Antibody Fv variants against the WYL domain-containing protein from Halobacillus

The binder covers a strand-rich face of the target, where a greasy patch lies beside a cluster of positive charge, and it also reaches nearby loops and a short helical stretch. The target is a WYL domain-containing protein from Halobacillus; WYL domains are best known from bacterial transcription regulators. The binder is an antibody Fv, a heavy and a light variable domain. The structures and effects described here are likely, but unverified, predictions from a structural model.

Target sequence: MSDLMVRAKEEKAKIEIIYMSGQGTLTQRMIRVIAIRDTYILAYCFNRKEVRAFHTENILSAFPITNSRGVGA
Starting design, heavy and light chains: VH: QVQLQQSGAELVKPGASVKLSCTPSGFTSNRRLFQWVKQRPEQGLEWIGRILSFHGITKYDPKFQGKATITADTSSNTAYLQLSSLTSEDTAVYYCASLPITTSDTINRQYWGQGTTVTVSS VL: DIEMTQSPSSLGVSVGEKVTMSCKSSQNLLNSDGGRVALAWYQQKPGQSPKLLIYWGSTRYSGVPDRFTGTGSGTDFTLTISSVKAEDLAVYYCQQANAKSVTFGAGTKLELK

Folding the sequences together gives this model.
């Protein structure tokens, strides 16, 4: 569980994750973290417009949302 | 149709470094995962690591920490594998593999390069 | 780290035979993304790059013939070829992948008797 997830939940910030749902599927998701659980995070997914569980073992990376490209957290 | 073009065979001396390249052709997305896999002669597949090319984020198998450096150039959509301090144990075929990163839950095609042979000889 | 153990290391077959091969993981691979199994099978023919056959434990990749079947759950997995063809002579690797690591088994070589 990354420090970014905890800060994003506390600040109600939008973040980007790269999510692997199998060896053949990688997606970029824009989310707002609602809760951090033992094996997953509960988050609103802006791409799907729904609350969804994202299993921690499937999150390859997470990034803050910025206005300029190439500026990372 | 997407294909991964890997750089040509390398014959190098012990102690040197080599930098291999992997460039997709036939598509426009620059948001990809690239992976590198090693295969010694008559041996199995070993995962070296990966890069999320747009973000520049890497992950390595601990066995290759300090040996391998994976980079990407998003403008040319090319991934690189640099191997340092070469020994005979680095003699192998090196494959790249790639997946696009999309915004949908559709199944993505996995692509593999043809492999690059690196031979380390005294 | 997750270890992947394949058996047998090699297997002699005749065309038309049914064959099975085993892959065991040191950790449970169930619970990837809604109960899916984070296990794949790859085929590698001599002189060629690996080719994905099966992902999520049992799902055939696009273009893979239905004679290839992946089964199993948890830590024990099986690849079955219902009727071997000459073009199936290859080395078969299982693989796990998650955010922390990717691990291949040592492979099972399928060769002609």
């Amino acid at each position: 569980m990354s420090d970014l997830m905890v800060r994003a939940k506390e600040e109600k910030a939008k973040i980007e994750i790269i999510y692997m749902s199998g060896q053949g599927t990688l997606t970029q998701r824009m989310i707002r973290v609602i809760a951090i659980r033992d094996t997953y995070i509960l988050a609103y997914c802006f791409n799907r417009k729904e609350v969804r569980a994202f299993h921690t073992e499937n999150i390859l990376s997470a990034f803050p949302i910025t206005n300029s490209r190439g500026v990372g957290a | 149709q997407v294909q991964l073009q890997q750089s040509g065979a390398e014959l190098v001396k012990p102690g040197a470094s080599v930098k291999l390249s992997c460039t997709p052709s036939g598509f426009t997305s620059n948001r990809r995962l690239f992976q590198w896999v090693k295969q010694r002669p008559e041996q199995g597949l070993e995962w070296i690591g990966r890069i999320l090319s747009f973000h520049g984020i890497t992950k390595y198998d601990p066995k290759f920490q300090g040996k391998a450096t994976i980079t990407a150039d998003t403008s040319s959509n090319t991934a690189y594998l640099q191997l340092s301090s070469l020994t005979s144990e680095d003699t192998a075929v090196y494959y790249c593999a790639s997946l696009p990163i999309t915004t949908s839950d559709t199944i993505n095609r996995q692509y593999w390069g043809q492999g690059t042979t690196v031979t380390v000889s005294s | 780290d997750i270890e992947m153990t394949q058996s047998p290391s090699s297997l002699g077959v005749s065309v038309g035979e049914k064959v099975t091969m085993s892959c065991k993981s040191s950790q449970n691979l169930l619970n990837s993304d809604g109960g899916r199994v984070a296990l794949a099978w790859y085929q590698q023919k001599p002189g060629q790059s690996p080719k994905l056959l099966i992902y999520w434990g049992s799902t055939r990749y696009s273009g893979v013939p239905d004679r290839f079947t992946g089964t199993g759950s948890g830590t024990d997995f099986t690849l079955t070829i219902s009727s071997v063809k000459a073009e199936d002579l290859a080395v078969y690797y299982c693989q796990q992948a998650n955010a922390k690591s990717v691990t291949f088994g040592a492979g099972t070589k399928l060769e002609l008797k």

Residues are numbered sequentially along each chain. In the starting model, the heavy chain did most of the work. L33, L99 and I101 packed against target L26, while L52 lay on target I18 and L60. Heavy R31 formed a salt bridge with target E16, and heavy D105 formed salt bridges with target R29, R48 and R52. Heavy N108 hydrogen-bonded to the backbone of target L26. The light chain sat mainly around target S21, G22 and Q23, with W56 and A40 among its contacts. Each variant below was compared with the working design, meaning the best one up to that point.

The first variant combined heavy P100K, in CDR-H3, with light N31D, in CDR-L1. P100 had only grazed target L26, and N31 had only brushed target E57. The pair is predicted to bind more tightly than the starting design, so both substitutions were carried forward. Neither new side chain held a lasting contact of its own. Instead the whole binder shifted: heavy H55 gained a hydrogen bond to target S61, heavy N108 packed on L26 and light A38 on Q23, while heavy R50 and I57 lost packing. The gain may come from this resettling, but the contacts do not show which substitution was responsible.

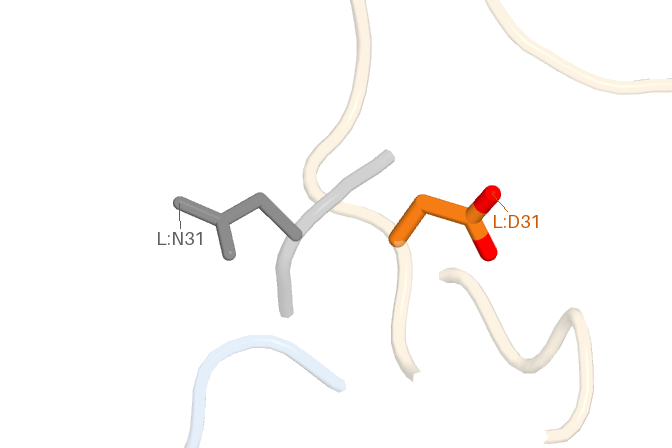
Light N31D with the old binder laid onto the new pose, old side chain gray and new one orange; no target residue is close enough to be drawn. Each close-up shows one of several predicted models, with close polar atoms joined by dashes; some don't hold up in repeat predictions, and the text doesn't count them.

Next came heavy S104G, light V37L and light N98W. All three original residues made only slight contacts, with target T27, Q23 and M20 respectively. The predicted effect was negative, and the working design stayed as it was. W98 did pack on target G22, and light D33 gained a salt bridge with target R52, but the hydrogen bond between heavy H55 and target S61 disappeared. The new contacts did not make up for whatever was lost, and the model does not show clearly why.

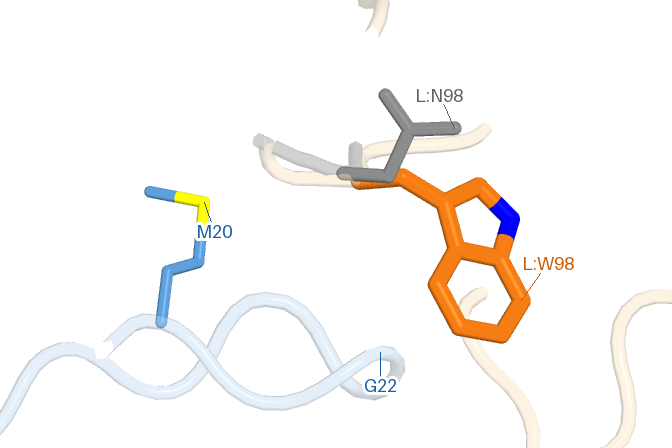
Light N98W beside target M20 and G22.

Another variant paired heavy L52F, in CDR-H2, with light W56L, in CDR-L2. L52 packed on target I18 and L60; W56 packed on target Q23 and hydrogen-bonded to T25. This variant underperformed the working design in silico and was dropped. F52 kept its neighbours and added S61, but L56 only skimmed G22 and Q23. The binder also shifted, and heavy L33 and L99 came away from target L26. Leucine has no polar group to replace tryptophan's hydrogen bond, which may be part of the cost, though the larger ring at 52 could also have contributed.

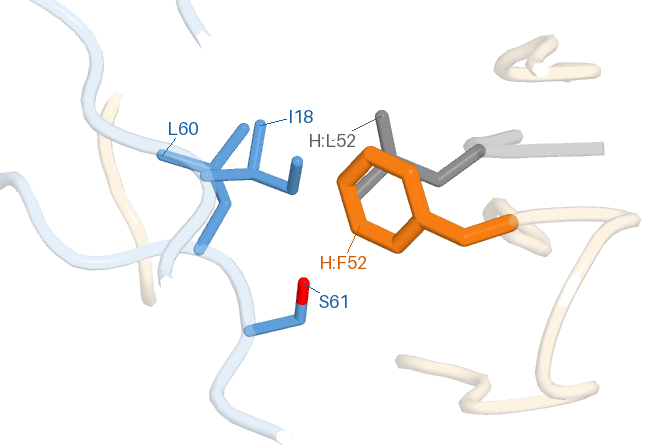
Heavy L52F beside target I18, L60 and S61.

Heavy T103L was then tried with light R36K and light A38H. T103 lightly touched target Q28 and N47, while R36 and A38 both packed on target Q23. The variant is predicted to bind more weakly, and nothing was kept. Yet its contacts looked respectable: L103 packed on Q28, K36 stayed on Q23, and H38 moved to M20 and G24. Light D33 even gained a hydrogen bond to the backbone of G22. The contacts leave this result unexplained.

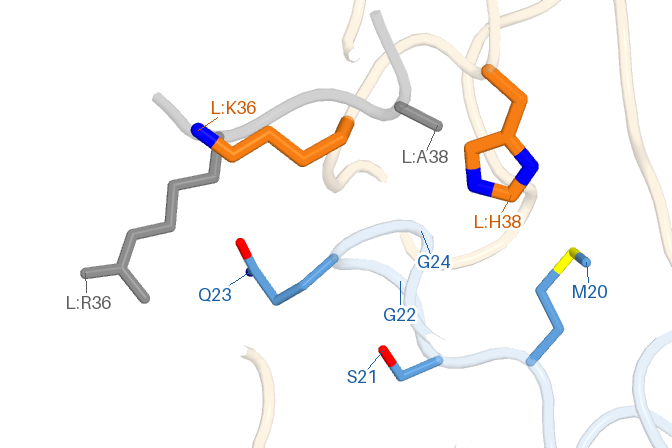
Light A38H and R36K beside target M20, S21, G22, Q23 and G24.

Three CDR-L1 substitutions followed: light L30I, S32Y and V37I. L30 made slight contact with target G22, S32 packed on Q23, and V37 touched Q23 lightly. The predicted effect was negative, so the working design was unchanged. I30 lost its contact and I37 kept its light one, while Y32 packed on target H55 instead of Q23. Tyrosine is much larger than serine, and its bulk may have drawn the loop away from Q23.

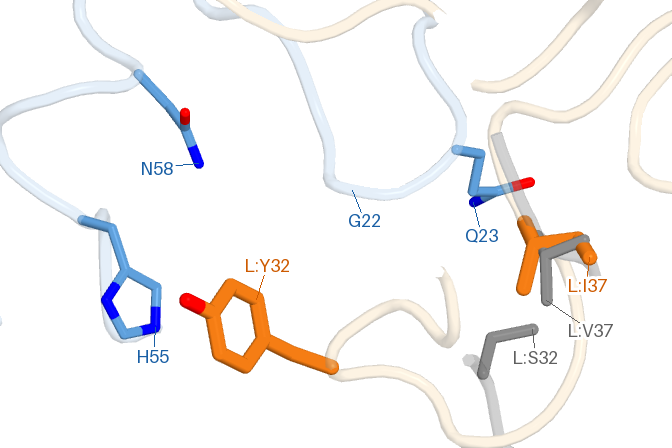
Light S32Y and V37I near target G22, Q23, H55 and N58, with the old binder laid onto the new pose.

The next variant joined heavy R31K and heavy L99P to light A99T. R31 paired with target E16 and packed on Q28, L99 packed on L26, and light A99 lightly touched M20, E57, N58 and L60. Together they underperformed in silico and were set aside. K31 kept the salt bridge but not the packing on Q28, and P99 still lay on L26. T99 gained a hydrogen bond to the backbone of E57 as well as packing. Elsewhere, heavy H55 and heavy N108 lost their hydrogen bonds to S61 and to the backbone of L26, losses that may have outweighed the local gains.

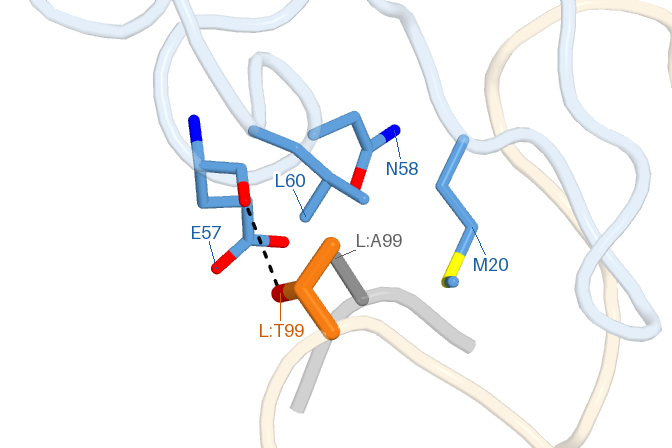
Light A99T beside target M20, E57, N58 and L60.

Heavy N108D was combined with light L30Y and light N98V. N108 hydrogen-bonded to the backbone of target L26 and packed on that residue; L30 and N98 only grazed G22 and M20. This variant is predicted to bind far more weakly, and the working design stood. The model could not place the binder with confidence, so its new contacts cannot be read. One possible reason is that aspartate put a negative charge where a neutral amide had fitted, but the light-chain changes may share the blame.

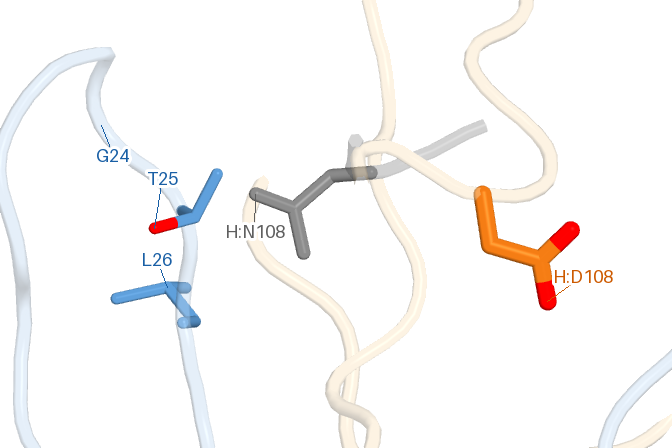
Heavy N108D beside target G24, T25 and L26.

Heavy D105R was tested alongside light W56L. D105, in CDR-H3, formed salt bridges with target R29 and R48, and W56 held Q23 and T25. The predicted effect was negative, and neither substitution was retained. R105 sat close to R29, R48 and R52, while L56 kept its packing on Q23 but lost the hydrogen bond to T25. The binder shifted, and heavy L99 left L26. Repulsion between like charges is the likeliest reason, with the lost hydrogen bond a possible contributor.

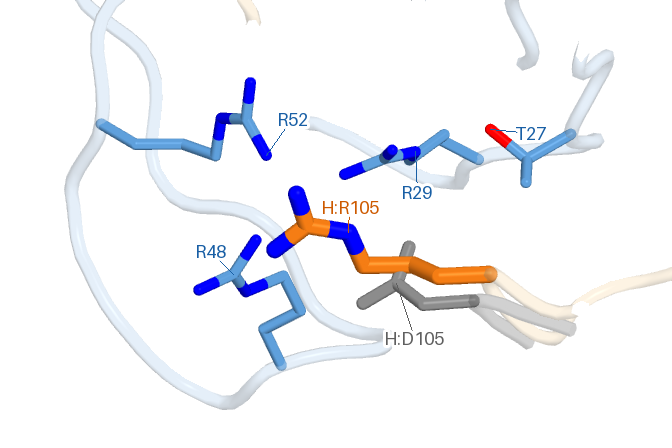
Heavy D105R beside target T27, R29, R48 and R52.

In CDR-L3, light A97D was paired with light N98V. A97 lightly touched target M20 and G24, and N98 lightly touched M20. The variant is predicted to bind more weakly than the working design, which was left alone. D97 made hydrogen bonds to the backbone of Q23 and G24, whereas V98 found no lasting contact. As the binder moved, heavy H55 lost its hydrogen bond to S61 and heavy L99 its packing on L26. The new polar contacts may have come at the heavy chain's expense.

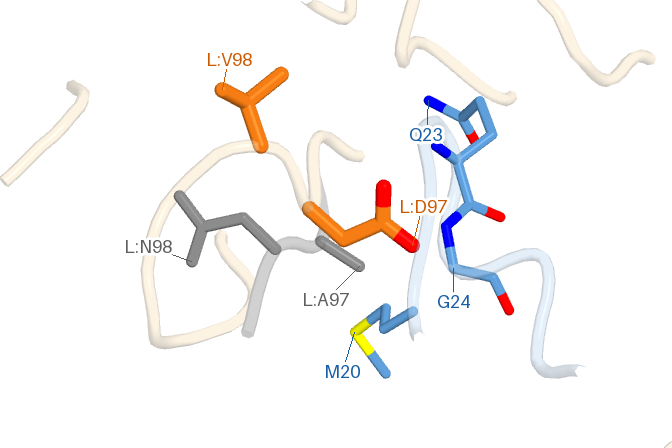
Light A97D and N98V beside target M20, Q23 and G24.

Heavy R50V and light A99Y came next. R50 merely grazed target L60, and light A99 made slight contacts with M20, E57, N58 and L60. The pair underperformed in silico and was not adopted. V50 packed on L26, and Y99 packed on target H55 with a backbone hydrogen bond to N58. But the binder shifted, breaking the salt bridge between heavy R31 and E16 and the hydrogen bond between heavy H55 and S61. Tyrosine is far bulkier than alanine and may have pushed the heavy chain out of place.

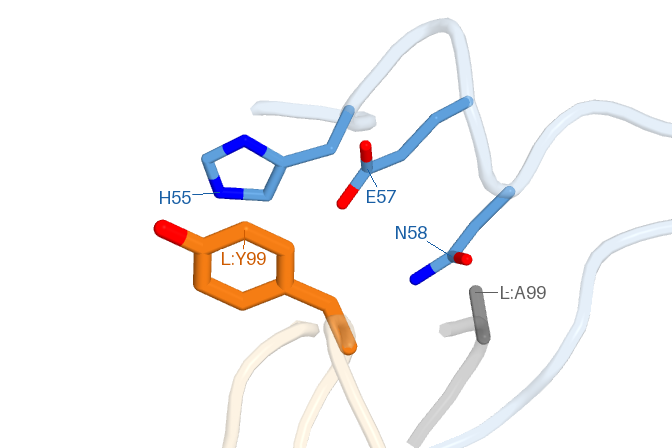
Light A99Y near target H55, E57 and N58, with the old binder laid onto the new pose.

A further variant carried heavy L99F and light W56Y. L99 packed on target L26; W56 packed on Q23 and hydrogen-bonded to T25. It is predicted to bind about as well as the working design, which was kept. F99 touched L26 only lightly, while Y56 preserved both of tryptophan's contacts. Tyrosine is also aromatic and can also hydrogen-bond, which probably explains why it stood in so well there.

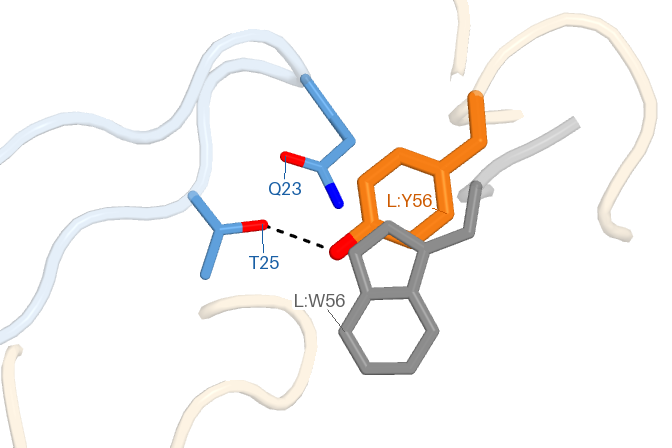
Light W56Y beside target Q23 and T25.

Heavy D105E was joined by light V37N and light N98S. D105 formed salt bridges with target R29 and R48, and V37 and N98 made slight contacts with Q23 and M20. This variant outperformed the working design in silico, and all three substitutions were carried forward. E105 formed salt bridges with R29, R48 and R52 and packed on T27 and R48. N37 and S98 kept the same slight contacts as before. Glutamate has the same charge on a longer side chain, which may help it reach all three arginines, although the light-chain changes could have helped too.

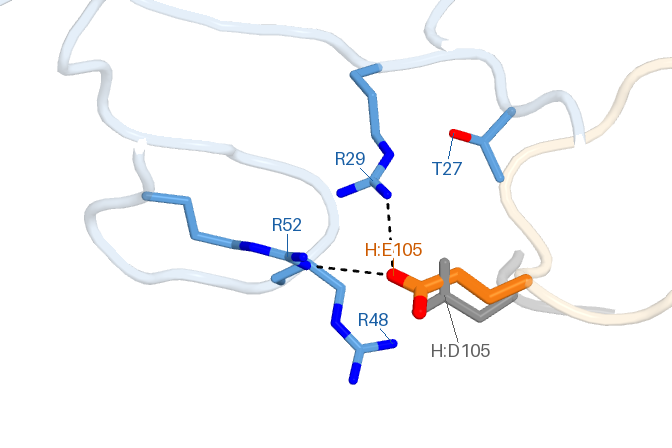
Heavy D105E beside target T27, R29, R48 and R52.

Against this new working design, heavy F54W, L99I and I101L were tried together. F54 grazed target E16, L99 packed on L26, and I101 packed on I18, L26, T27 and Q28. The predicted effect was strongly negative, and the working design remained in place. I99 and L101 kept their neighbours, and W54 packed on I18, but heavy L52 lost I18, and light D31 and R36 lost Q23. The larger ring at 54 may have crowded L52, though the contacts hardly account for so large a drop.

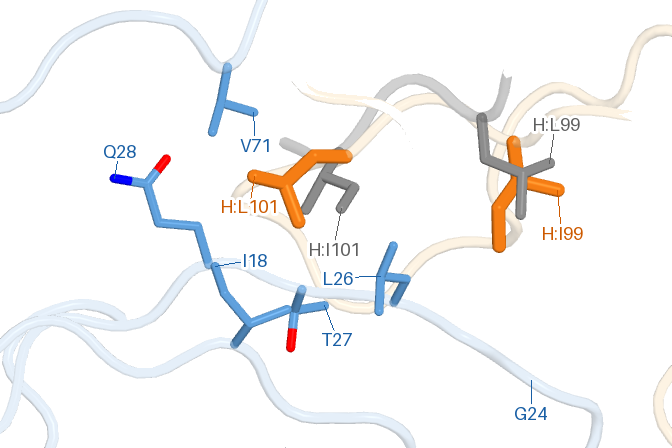
Heavy I101L and L99I beside target I18, G24, L26, T27, Q28 and V71.

Heavy T102K was combined with light G34H. T102 formed a backbone-to-backbone hydrogen bond with target Q28, and G34 lightly touched Q23. The variant is predicted to bind far more weakly, and it was rejected. K102 kept its backbone pairing and extended it to L26, while H34 brushed S21. Light D31 and R36 lost their packing on Q23, and W56 its hydrogen bond to T25. Histidine's bulk in place of glycine may have disturbed the light chain, but an effect of the lysine cannot be ruled out.

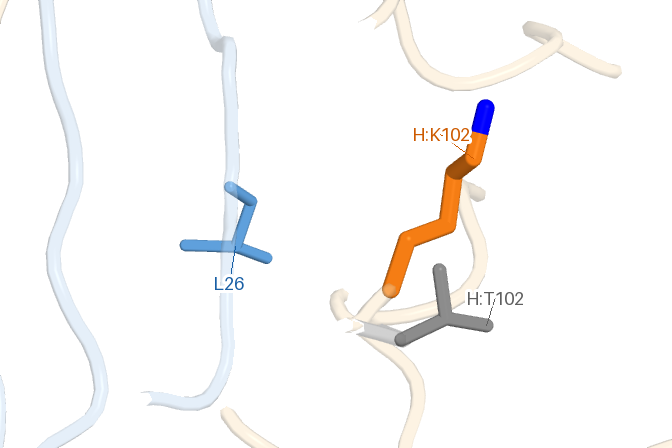
Heavy T102K beside target L26.

Heavy R31T, I57V and I101P were also tried as a set. R31 formed the salt bridge with target E16, I57 packed on S61, and I101 packed on I18, L26, T27 and Q28. In silico the set performed about the same as the working design, which was not replaced. T31 only brushed R69, V57 lightly touched L60, and P101 kept just L26 and T27. Heavy T102 regained its backbone pairing with L26, and light A99 packed on M20 and N58. These gains may have offset the lost charge pair and packing.

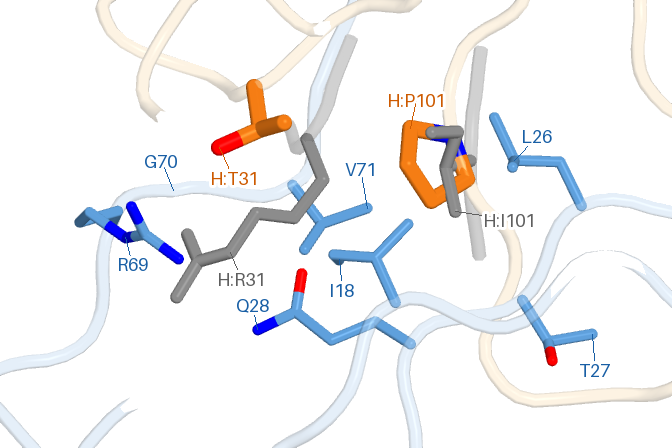
Heavy I101P and R31T beside target I18, L26, T27, Q28, R69, G70 and V71.

The overall best is therefore the working design with heavy P100K and D105E and light N31D, V37N and N98S. It is predicted to bind far more tightly than the starting design, and its modelled interface is moderately confident.

Final design, heavy and light chains: VH: QVQLQQSGAELVKPGASVKLSCTPSGFTSNRRLFQWVKQRPEQGLEWIGRILSFHGITKYDPKFQGKATITADTSSNTAYLQLSSLTSEDTAVYYCASLKITTSETINRQYWGQGTTVTVSS VL: DIEMTQSPSSLGVSVGEKVTMSCKSSQNLLDSDGGRNALAWYQQKPGQSPKLLIYWGSTRYSGVPDRFTGTGSGTDFTLTISSVKAEDLAVYYCQQASAKSVTFGAGTKLELK

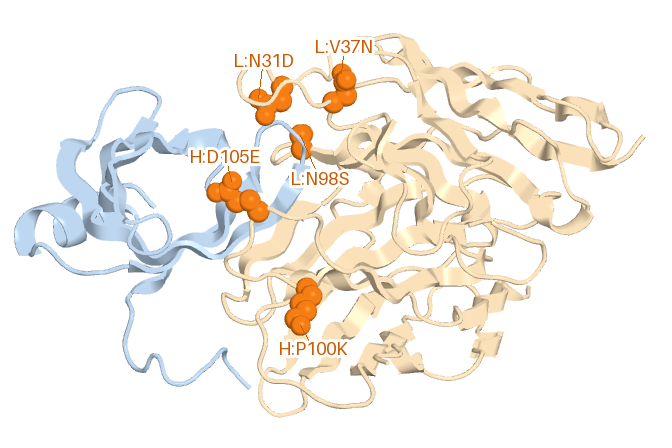
The whole final complex, target pale blue and binder pale orange, with the side chains that differ from the start as orange spheres.

What the predictions favor is a heavy chain that matches both halves of this surface. Around target L26 and I18, they favor greasy side chains at heavy 33, 52, 99 and 101. Shape may matter there, since exchanging leucine and isoleucine at 99 and 101 was part of a large predicted loss, while phenylalanine at 99 was tolerated alongside Y56. Facing target R29, R48 and R52, heavy 105 should be acidic, with glutamate the favored choice, and positive charge is best avoided. Heavy N108 suits the backbone of L26 as a neutral amide. Heavy R31 pairs well with E16, yet a variant without that pair held level, so it may not be essential.

On the light chain, position 56 appears to want an aromatic residue that can hydrogen-bond to T25; leucine featured only in weaker variants. Position 98 is better kept small and polar than given tryptophan or valine, and position 37 accepted asparagine in a stronger variant, while leucine and isoleucine appeared in weaker ones. Alanine at 99 looks safer than threonine or tyrosine. Because substitutions were always made in groups, these are leanings rather than rules. The broader caution is that a new contact at the edge is of little use if it loosens the heavy chain's hold on the center.